The target is a hemerythrin-like domain-containing protein from Sphingomonadales.

Target sequence: MPLSREMERLRAEHAALIALARIVTELLQAPGPARLAELASARARLRETLVRHLKCEDWILYPRLRATGDADLMHITCEFELEMGDLAAEYVAYDDKWTAGRVAAKWTEFCRETIEVFGLLATRVEREERELYPLADKLYAAASALGPPITDAATISS

Starting minibinder, the first template: MSEEARERMEELLRAFRRFRRLLRRLRAEGMEEATDEDLEFLREFIALAESHGELPEKVEREAEDLYEEAERARSR

Co-folded model of the target and the binder:
């Protein structure tokens, strides 16, 4: 997949994640467990989108950026991995802990932990969009200045 | 970036990834399942964190806590 299309997808996924997190947060406004079917549906969509997004970043984007040999990209991707690289696993552990029964039984704890993990998500999204993605965009711009991007089967098979 | 700096960063990342895998395994299996090799690795990882200062403070504390908990669990 070309880097430019990948960056468009990643940014769109950030927007989707923020929208889903907002839906969940609005459901948490209730003083006790209510609208649990809606909450479960939103949580399932959020988990699916987030885990897929973070795995793509951790397994494909970050290694690709580090492989360029650029000092700024090496430094920032290493820093991000050290600080925030376990987020996918942390989210899965949080989500697995909070079964429907536990949510109903321990609403206040669920809300508190959800706000905490959404804070971690928001931080990663904000720093990636502010600090990482612009550097990745520069890589794409530099590749375009040298000529067309590689057009082999990998580019077509997104 | 100098070749030496790059090599140090790559070493740090490899150690960090091994630490994450160990942490997840012991959380799933129980702290008493830590091997002598796991404890030796944890000591080396904590020492690496202290000597470099590039690891987040939260990660360093988590490694120290894991070592203490695992050592205690295996001793009793």
């Amino acid at each position: 997949m070309p880097l430019s299309r990948e960056m468009e997808r990643l940014r769109a996924e950030h927007a989707a994640l923020i929208a889903l997190a907002r839906i969940v947060t609005e459901l948490l406004q209730a003083p006790g467990p209510a609208r649990l079917a809606e909450l479960a549906s939103a949580r399932a969509r959020l988990r699916e989108t987030l885990v897929r997004h973070l795995k793509c970043e951790d397994w494909i984007l970050y290694p690709r950026l580090r492989a360029t040999g650029d000092a700024d990209l090496m430094h920032i991707t290493c820093e991000f991995e050290l600080e925030m690289g376990d987020l996918a696993a942390e989210y899965v552990a949080y989500d697995d802990k909070w079964t429907a029964g536990r949510v109903a039984a321990k609403w206040t704890e669920f809300c508190r932990e959800t706000i905490e993990v959404f804070g971690l998500l928001a931080t990663r999204v904000e720093r990636e969009e502010r600090e990482l993605y612009p550097l990745a965009d520069k890589l794409y711009a530099a590749a375009s200045a040298l000529g067309p991007p590689i057009t082999d089967a990998a580019t077509i098979s997104s | 970036m100098s070749e030496e700096a790059r090599e140090r960063m790559e070493e740090l990342l490899r150690a960090f990834r091994r630490f994450r895998r160990l942490l997840r395994r012991l959380r799933a299996e129980g702290m008493e399942e830590a091997t002598d090799e796991d404890l030796e690795f944890l000591r080396e990882f904590i020492a690496l964190a202290e000597s470099h200062g590039e690891l987040p403070e939260k990660v360093e504390r988590e490694a120290e806590d894991l070592y203490e908990e695992a050592e205690r669990a295996r001793s009793r």

All structures and outcomes described here are computed predictions, plausible but untested by experiment.

In the L13M/R20Y candidate, the predicted interaction with the target is weakened. Both changes sit on binder helix 1. In the template, L13 rests against target R66, C78 and E81, while R20 forms salt bridges with target E81 and D86 and a hydrogen bond to the backbone of G85. The candidate cannot be placed reliably on the target. Losing a positive charge beside acidic residues is a plausible cause, though the changes are not separated.

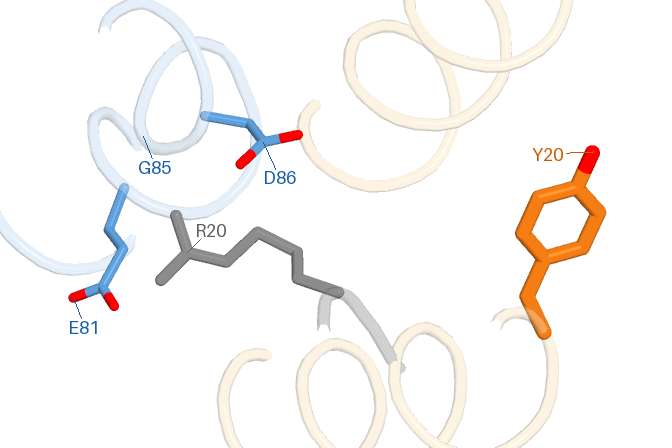
R20Y overlaid on the template's pose, with the old side chain in gray, the new one in orange, and target E81, G85 and D86 in blue. Throughout, dashed lines are the polar contacts of just the one model drawn; the description keeps to bonds found in a majority of the models.

Candidate R20F/L55E behaves as a compromised binder in the prediction, and its position on the target is uncertain. Phenylalanine cannot make the salt bridges of binder R20. On helix 3, binder L55 lies against target L82, and glutamate would bring a negative charge to that nonpolar contact on an already acidic surface. Either change could be responsible.

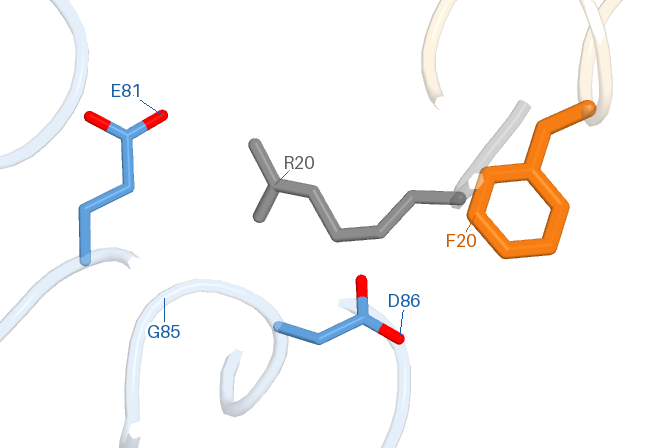
R20F overlaid on the template's pose, with target E81, G85 and D86.

Modelling E32D/H52F suggests poorer binding to the target. Binder E32 lies in a loop and H52 on helix 2, and neither touches the target consistently in the template. Even so, no dependable bound arrangement emerges for the candidate. The contacts do not explain this result.

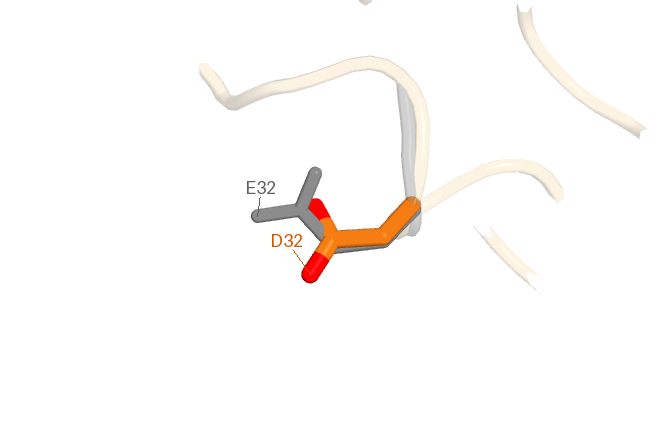
E32D overlaid on the template's pose, with no target residue near enough to draw.

In the R6I/L55R candidate, the binder's predicted hold on the target is weaker. In the template, R6 on helix 1 only grazes target M74, while L55 meets target L82. The new complex is too uncertain to read contacts from. Charges of both signs at position 55 have now accompanied a decline, which hints at a preference for a nonpolar side chain, although each comes with another change.

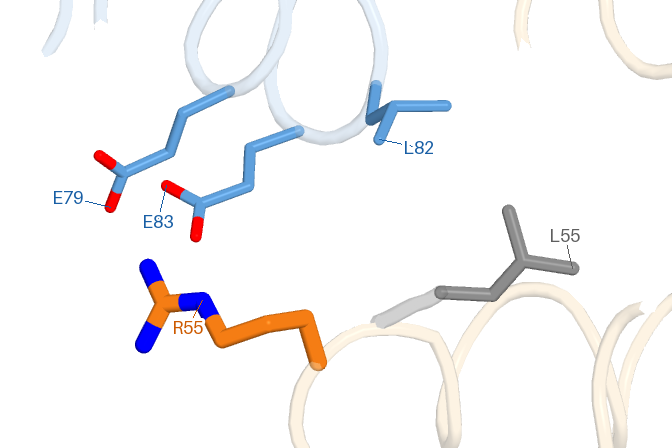
L55R overlaid on the template's pose, with target E79, L82 and E83.

Consider E10K/R20H. It is predicted to hurt binding, and the binder finds no well-defined placement. Binder E10, on helix 1, has no lasting target contact, so the visible interactions at stake are those of R20. Histidine is shorter than arginine and mostly uncharged, and probably cannot bridge target E81 and D86 in the same way.

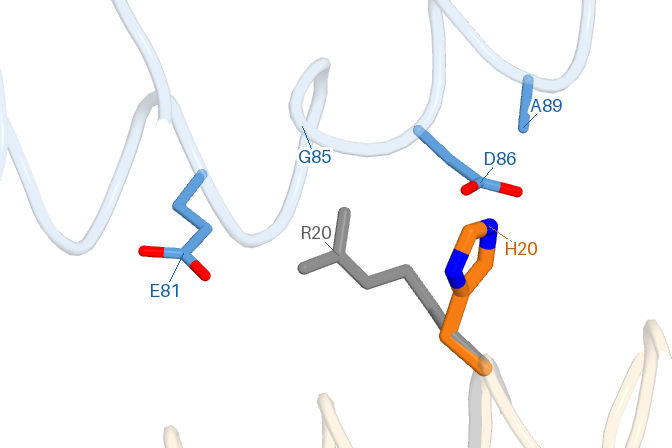
R20H overlaid on the template's pose, with target E81, G85, D86 and A89.

L13M/R20K on the binder: predicted binding about flat against the template. Binder M13 keeps target R66 and C78 and trades E81 for M74. Binder K20 retains the salt bridge to target E81 but lets go of G85 and D86. The binder shifts, bringing F16 onto target C78 and P56 onto target H75 and C78, while M1, M9 and P56 leave target M74, C78 and L82, respectively. Since L13M/R20Y fares worse, lysine suits position 20 better than tyrosine, probably through its charge. The template stays as it is.

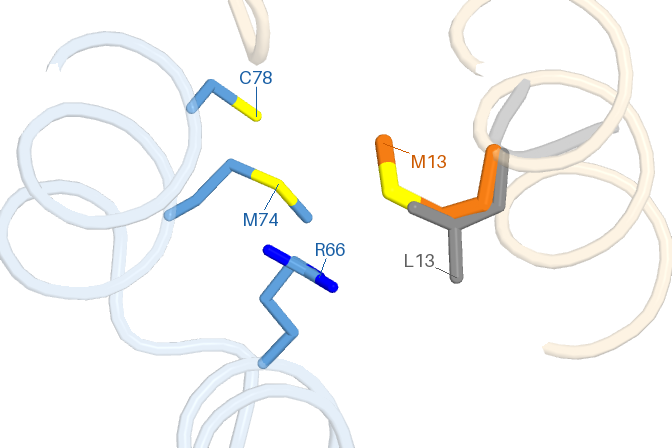
L13M with target R66, M74 and C78, the old binder overlaid on the new pose.

In the L13F/E54V candidate, the computed interaction with the target is weakened. Binder E54, on helix 3, only brushes target L82 in the template, whereas L13 sits among target R66, C78 and E81. A rigid ring may fit that spot less easily than leucine or flexible methionine. With no trustworthy placement and a second change present, this remains an inference.

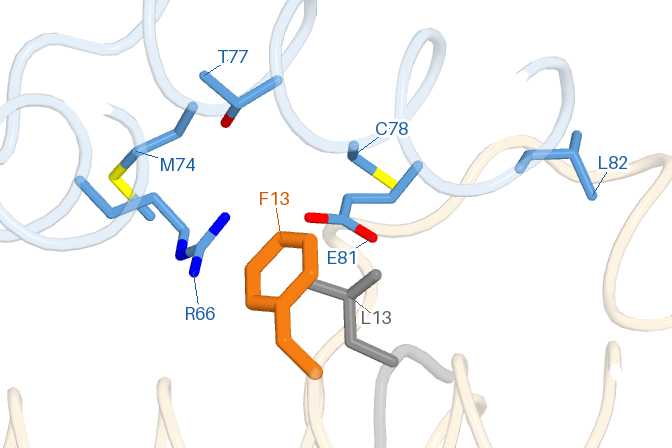
L13F with target R66, M74, T77, C78, E81 and L82.

Candidate M9Y/V59P behaves as a greatly improved binder in the prediction. On helix 1, M9 touches only target C78, whereas Y9 spreads across target M74, H75 and C78 and hydrogen-bonds to H75. On helix 3, P59 settles against target L82, which V59 hardly reaches. Elsewhere, binder M1 gains a backbone-to-backbone hydrogen bond with target G69, and binder L55 picks up target H75 and E79. Tyrosine's broad ring and polar tip seem well matched to this partly nonpolar patch, but the credit cannot be divided between the changes. Both are carried into the new template.

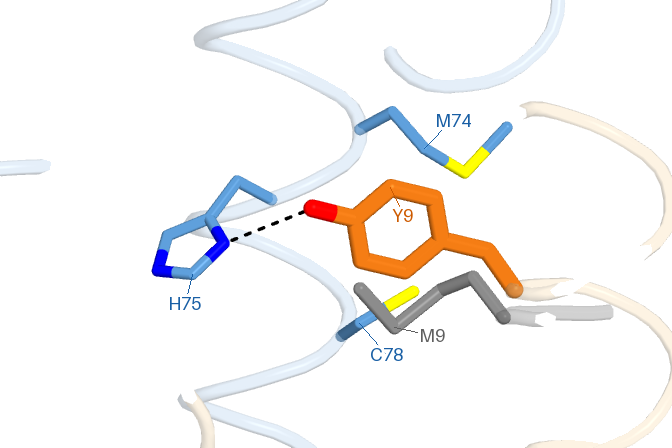
M9Y with target M74, H75 and C78.

Modelling Y9F/E54L suggests much poorer binding than the new template, with no reliable bound arrangement. Phenylalanine keeps the ring of binder Y9 but lacks the hydroxyl for a hydrogen bond to target H75. Binder E54 also leans on that histidine in this template, so both changes may disturb the same site, and the loss cannot be assigned to the hydroxyl alone.

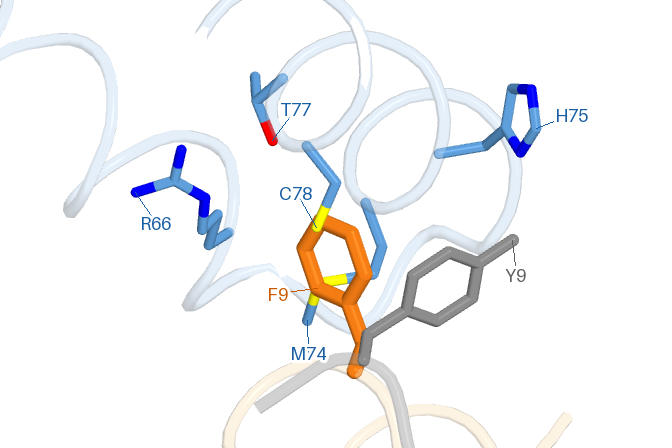
Y9F overlaid on the template's pose, with target R66, M74, H75, T77 and C78.

In the L13W/R20H candidate, the binder's modelled hold on the target is far weaker, and its placement is unresolved. Tryptophan may crowd the space that binder L13 fills against target R66, C78 and E81, in line with the earlier phenylalanine result. Histidine is also unlikely to keep the salt bridge that R20 makes with target D86 in this template.

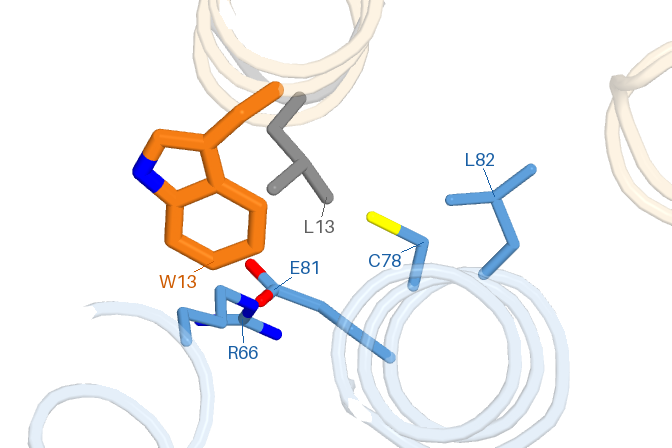
L13W overlaid on the template's pose, with target R66, C78, E81 and L82.

Consider F16Y/E54L. It is expected to hurt binding severely. Binder F16, on helix 1, lays its ring against target E81 and L82, where an added hydroxyl might be buried without a partner. The candidate yields no credible complex in which to check this. E54L, beside target H75, also appears in the much weaker Y9F/E54L prediction, so it could account for both results.

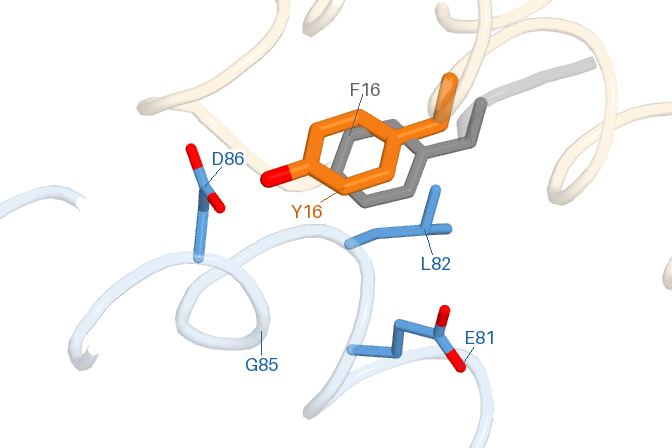
F16Y with target E81, L82, G85 and D86.

F16N/R20E on the binder: predicted binding sharply down against the template. Small, polar asparagine replaces the ring that covers target E81 and L82, and glutamate puts a negative charge where binder R20 pairs with target D86. Lost packing together with charge repulsion is a reasonable reading, although the new contacts cannot be established.

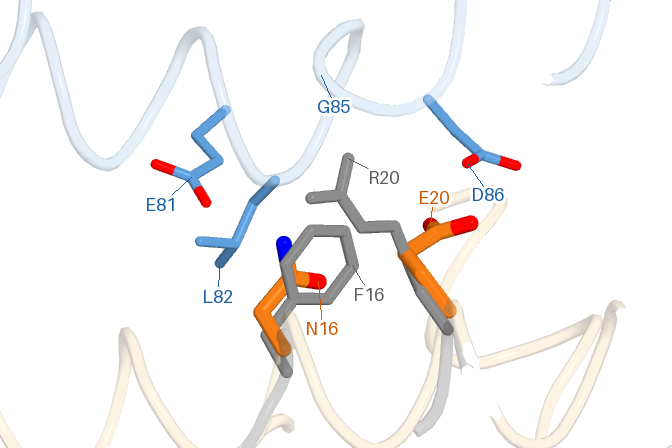
R20E and F16N overlaid on the template's pose, with target E81, L82, G85 and D86.

In the R20M/L55E candidate, the predicted interaction with the target is greatly weakened, and no clear binding position is found. Methionine offers much of arginine's length but no charge for target D86. Binder L55 now lies against target H75, E79 and L82, so glutamate would both reduce nonpolar contact and face another acid. Both changes make the binder more negative, which probably suits this surface poorly.

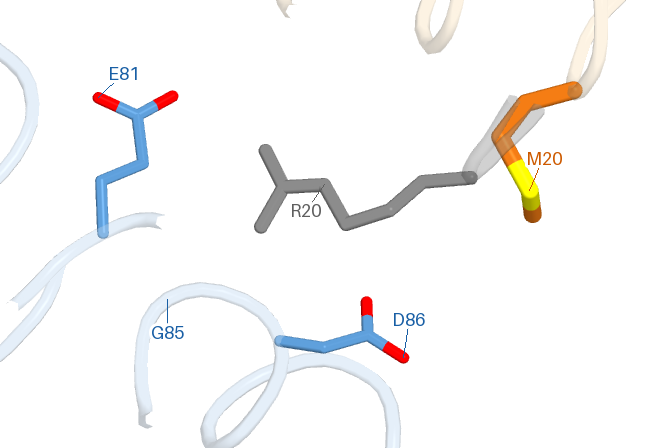
R20M overlaid on the template's pose, with target E81, G85 and D86.

Modelling F16S/K58G suggests poorer binding to the target. Binder S16 only skims target E81 and L82, where F16 fits snugly. On helix 3, K58 lies along target E83 and hydrogen-bonds to its backbone, and glycine keeps neither interaction. Binder R20 also gives up target D86, salt bridge included, for a hydrogen bond to the backbone of target L82. The smaller residues appear to leave too little contact here.

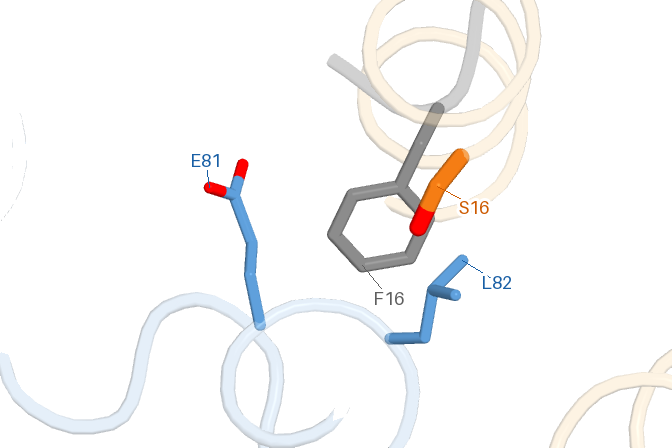
F16S with target E81 and L82.

In the P56G/A70V candidate, the binder's predicted hold on the target is stronger. Both changes are on helix 3. Binder P56 touches target E79 and E83, but G56 makes no persistent contact, and neither does alanine or valine at position 70. The contacts therefore do not explain the gain. Glycine may let the backbone settle differently, or valine may act within the binder, but both ideas are speculative. This candidate becomes the template.

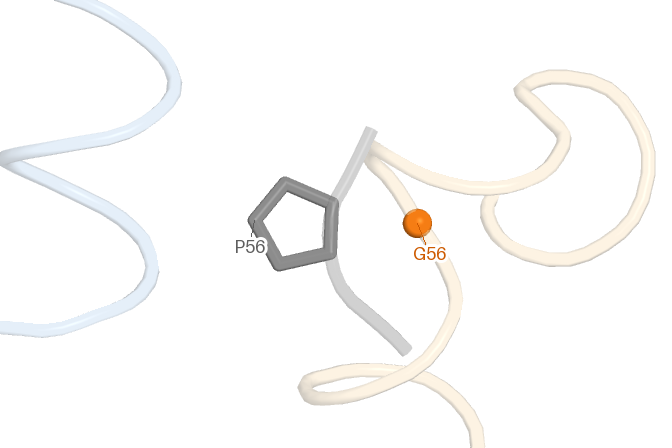
P56G, the old binder overlaid on the new pose, with no target residue near enough to draw.

Consider R20Y/P59D. It is predicted to hurt binding badly, leaving no convincing placement. In the current template, R20 rests on target D86 without a salt bridge, and P59 is only in glancing contact with target L82. These modest contacts make the size of the drop hard to explain, though removing a positive charge and adding a negative one near an acidic surface may matter at longer range.

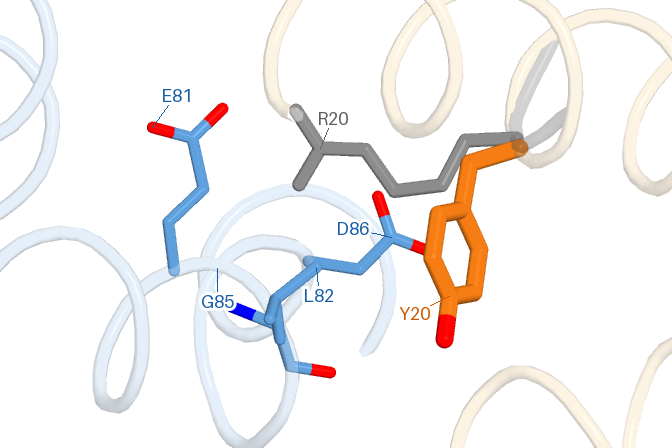
R20Y overlaid on the template's pose, with target E81, L82, G85 and D86.

M1K/F16V on the binder: computed binding far down against the template. M1, in the binder's N-terminal loop, nestles against target G69, A71 and M74 and shares a backbone hydrogen bond with G69, all of which K1 loses. Binder V16 keeps target L82 but no longer reaches E81. The hydrogen bonds from binder Y9 to target H75 and from binder K58 to target E83 also disappear. Binder E10 gains a salt bridge to target R66, and L13 and R20 find target L82, but these apparently do not compensate.

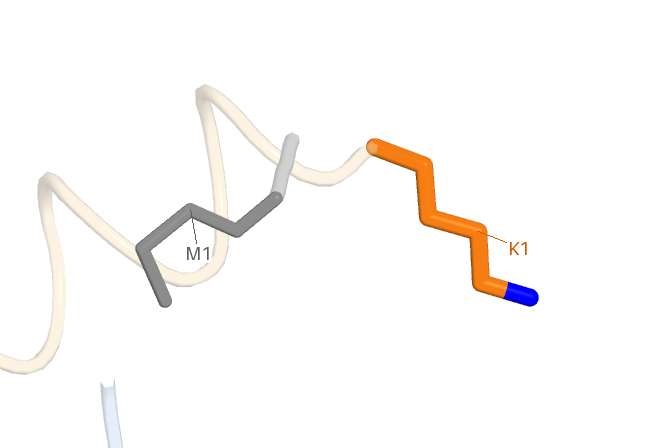
M1K, the old binder overlaid on the new pose, with no target residue near enough to draw.

In the R6Y/Y9L candidate, the modelled interaction with the target is greatly weakened. Binder Y6 keeps the contact of R6 with target M74 and adds target R66. Binder L9 still meets target M74 and C78 but loses H75, both the packing and the hydrogen bond. Binder L55 also moves off target H75 and gains C78, while L13 gains target L82. New packing does not seem to make up for releasing the histidine, though R6Y may carry a cost of its own.

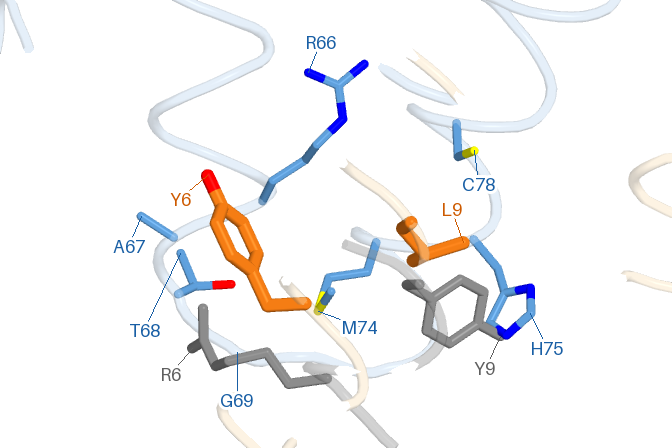
R6Y and Y9L with target R66, A67, T68, G69, M74, H75 and C78.

The best design overall is M9Y/P56G/V59P/A70V, which is predicted to bind far better than the starting minibinder and has a confidently modelled interface.

Final sequence: MSEEARERYEELLRAFRRFRRLLRRLRAEGMEEATDEDLEFLREFIALAESHGELGEKPEREAEDLYEEVERARSR

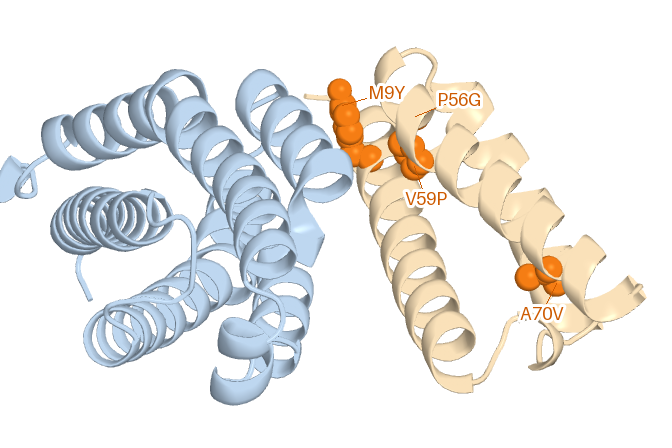
The whole final complex, with the target in pale blue, the binder in pale orange, and the side chains that differ from the start as orange spheres.

The predictions favor a binder that covers target M74, H75, C78 and L82 with largely nonpolar side chains from helices 1 and 3. At binder position 9 they favor tyrosine, which can both lie against target H75 and hydrogen-bond to it. They favor leucine at 13, with methionine tolerated alongside R20K, phenylalanine at 16 over target E81 and L82, and leucine at 55 against target H75, E79 and L82. Binder L12 adds to the cover of target L82, and M1 holds the edge at target G69, A71 and M74.

Along the target's acidic stretch, the predictions favor long, positive side chains. Binder R17 pairs with target E81 despite lying near target R66, and binder R24 pairs with target D86, although neither position is varied here. Binder R20 rests on target D86, and K58 bonds to the backbone of target E83. Binder G56, P59 and V70 belong to favorable pairs of changes, but their individual roles are unresolved.

The predictions disfavor neutral or acidic replacements at binder position 20, charge at 55, aromatic bulk at 13, smaller side chains at 16, nonpolar replacements for E54, and changes that release target H75 or detach the binder's N-terminus. Every candidate carries a pair of changes, so these are trends across the modelled designs, and no single position's contribution is established by them.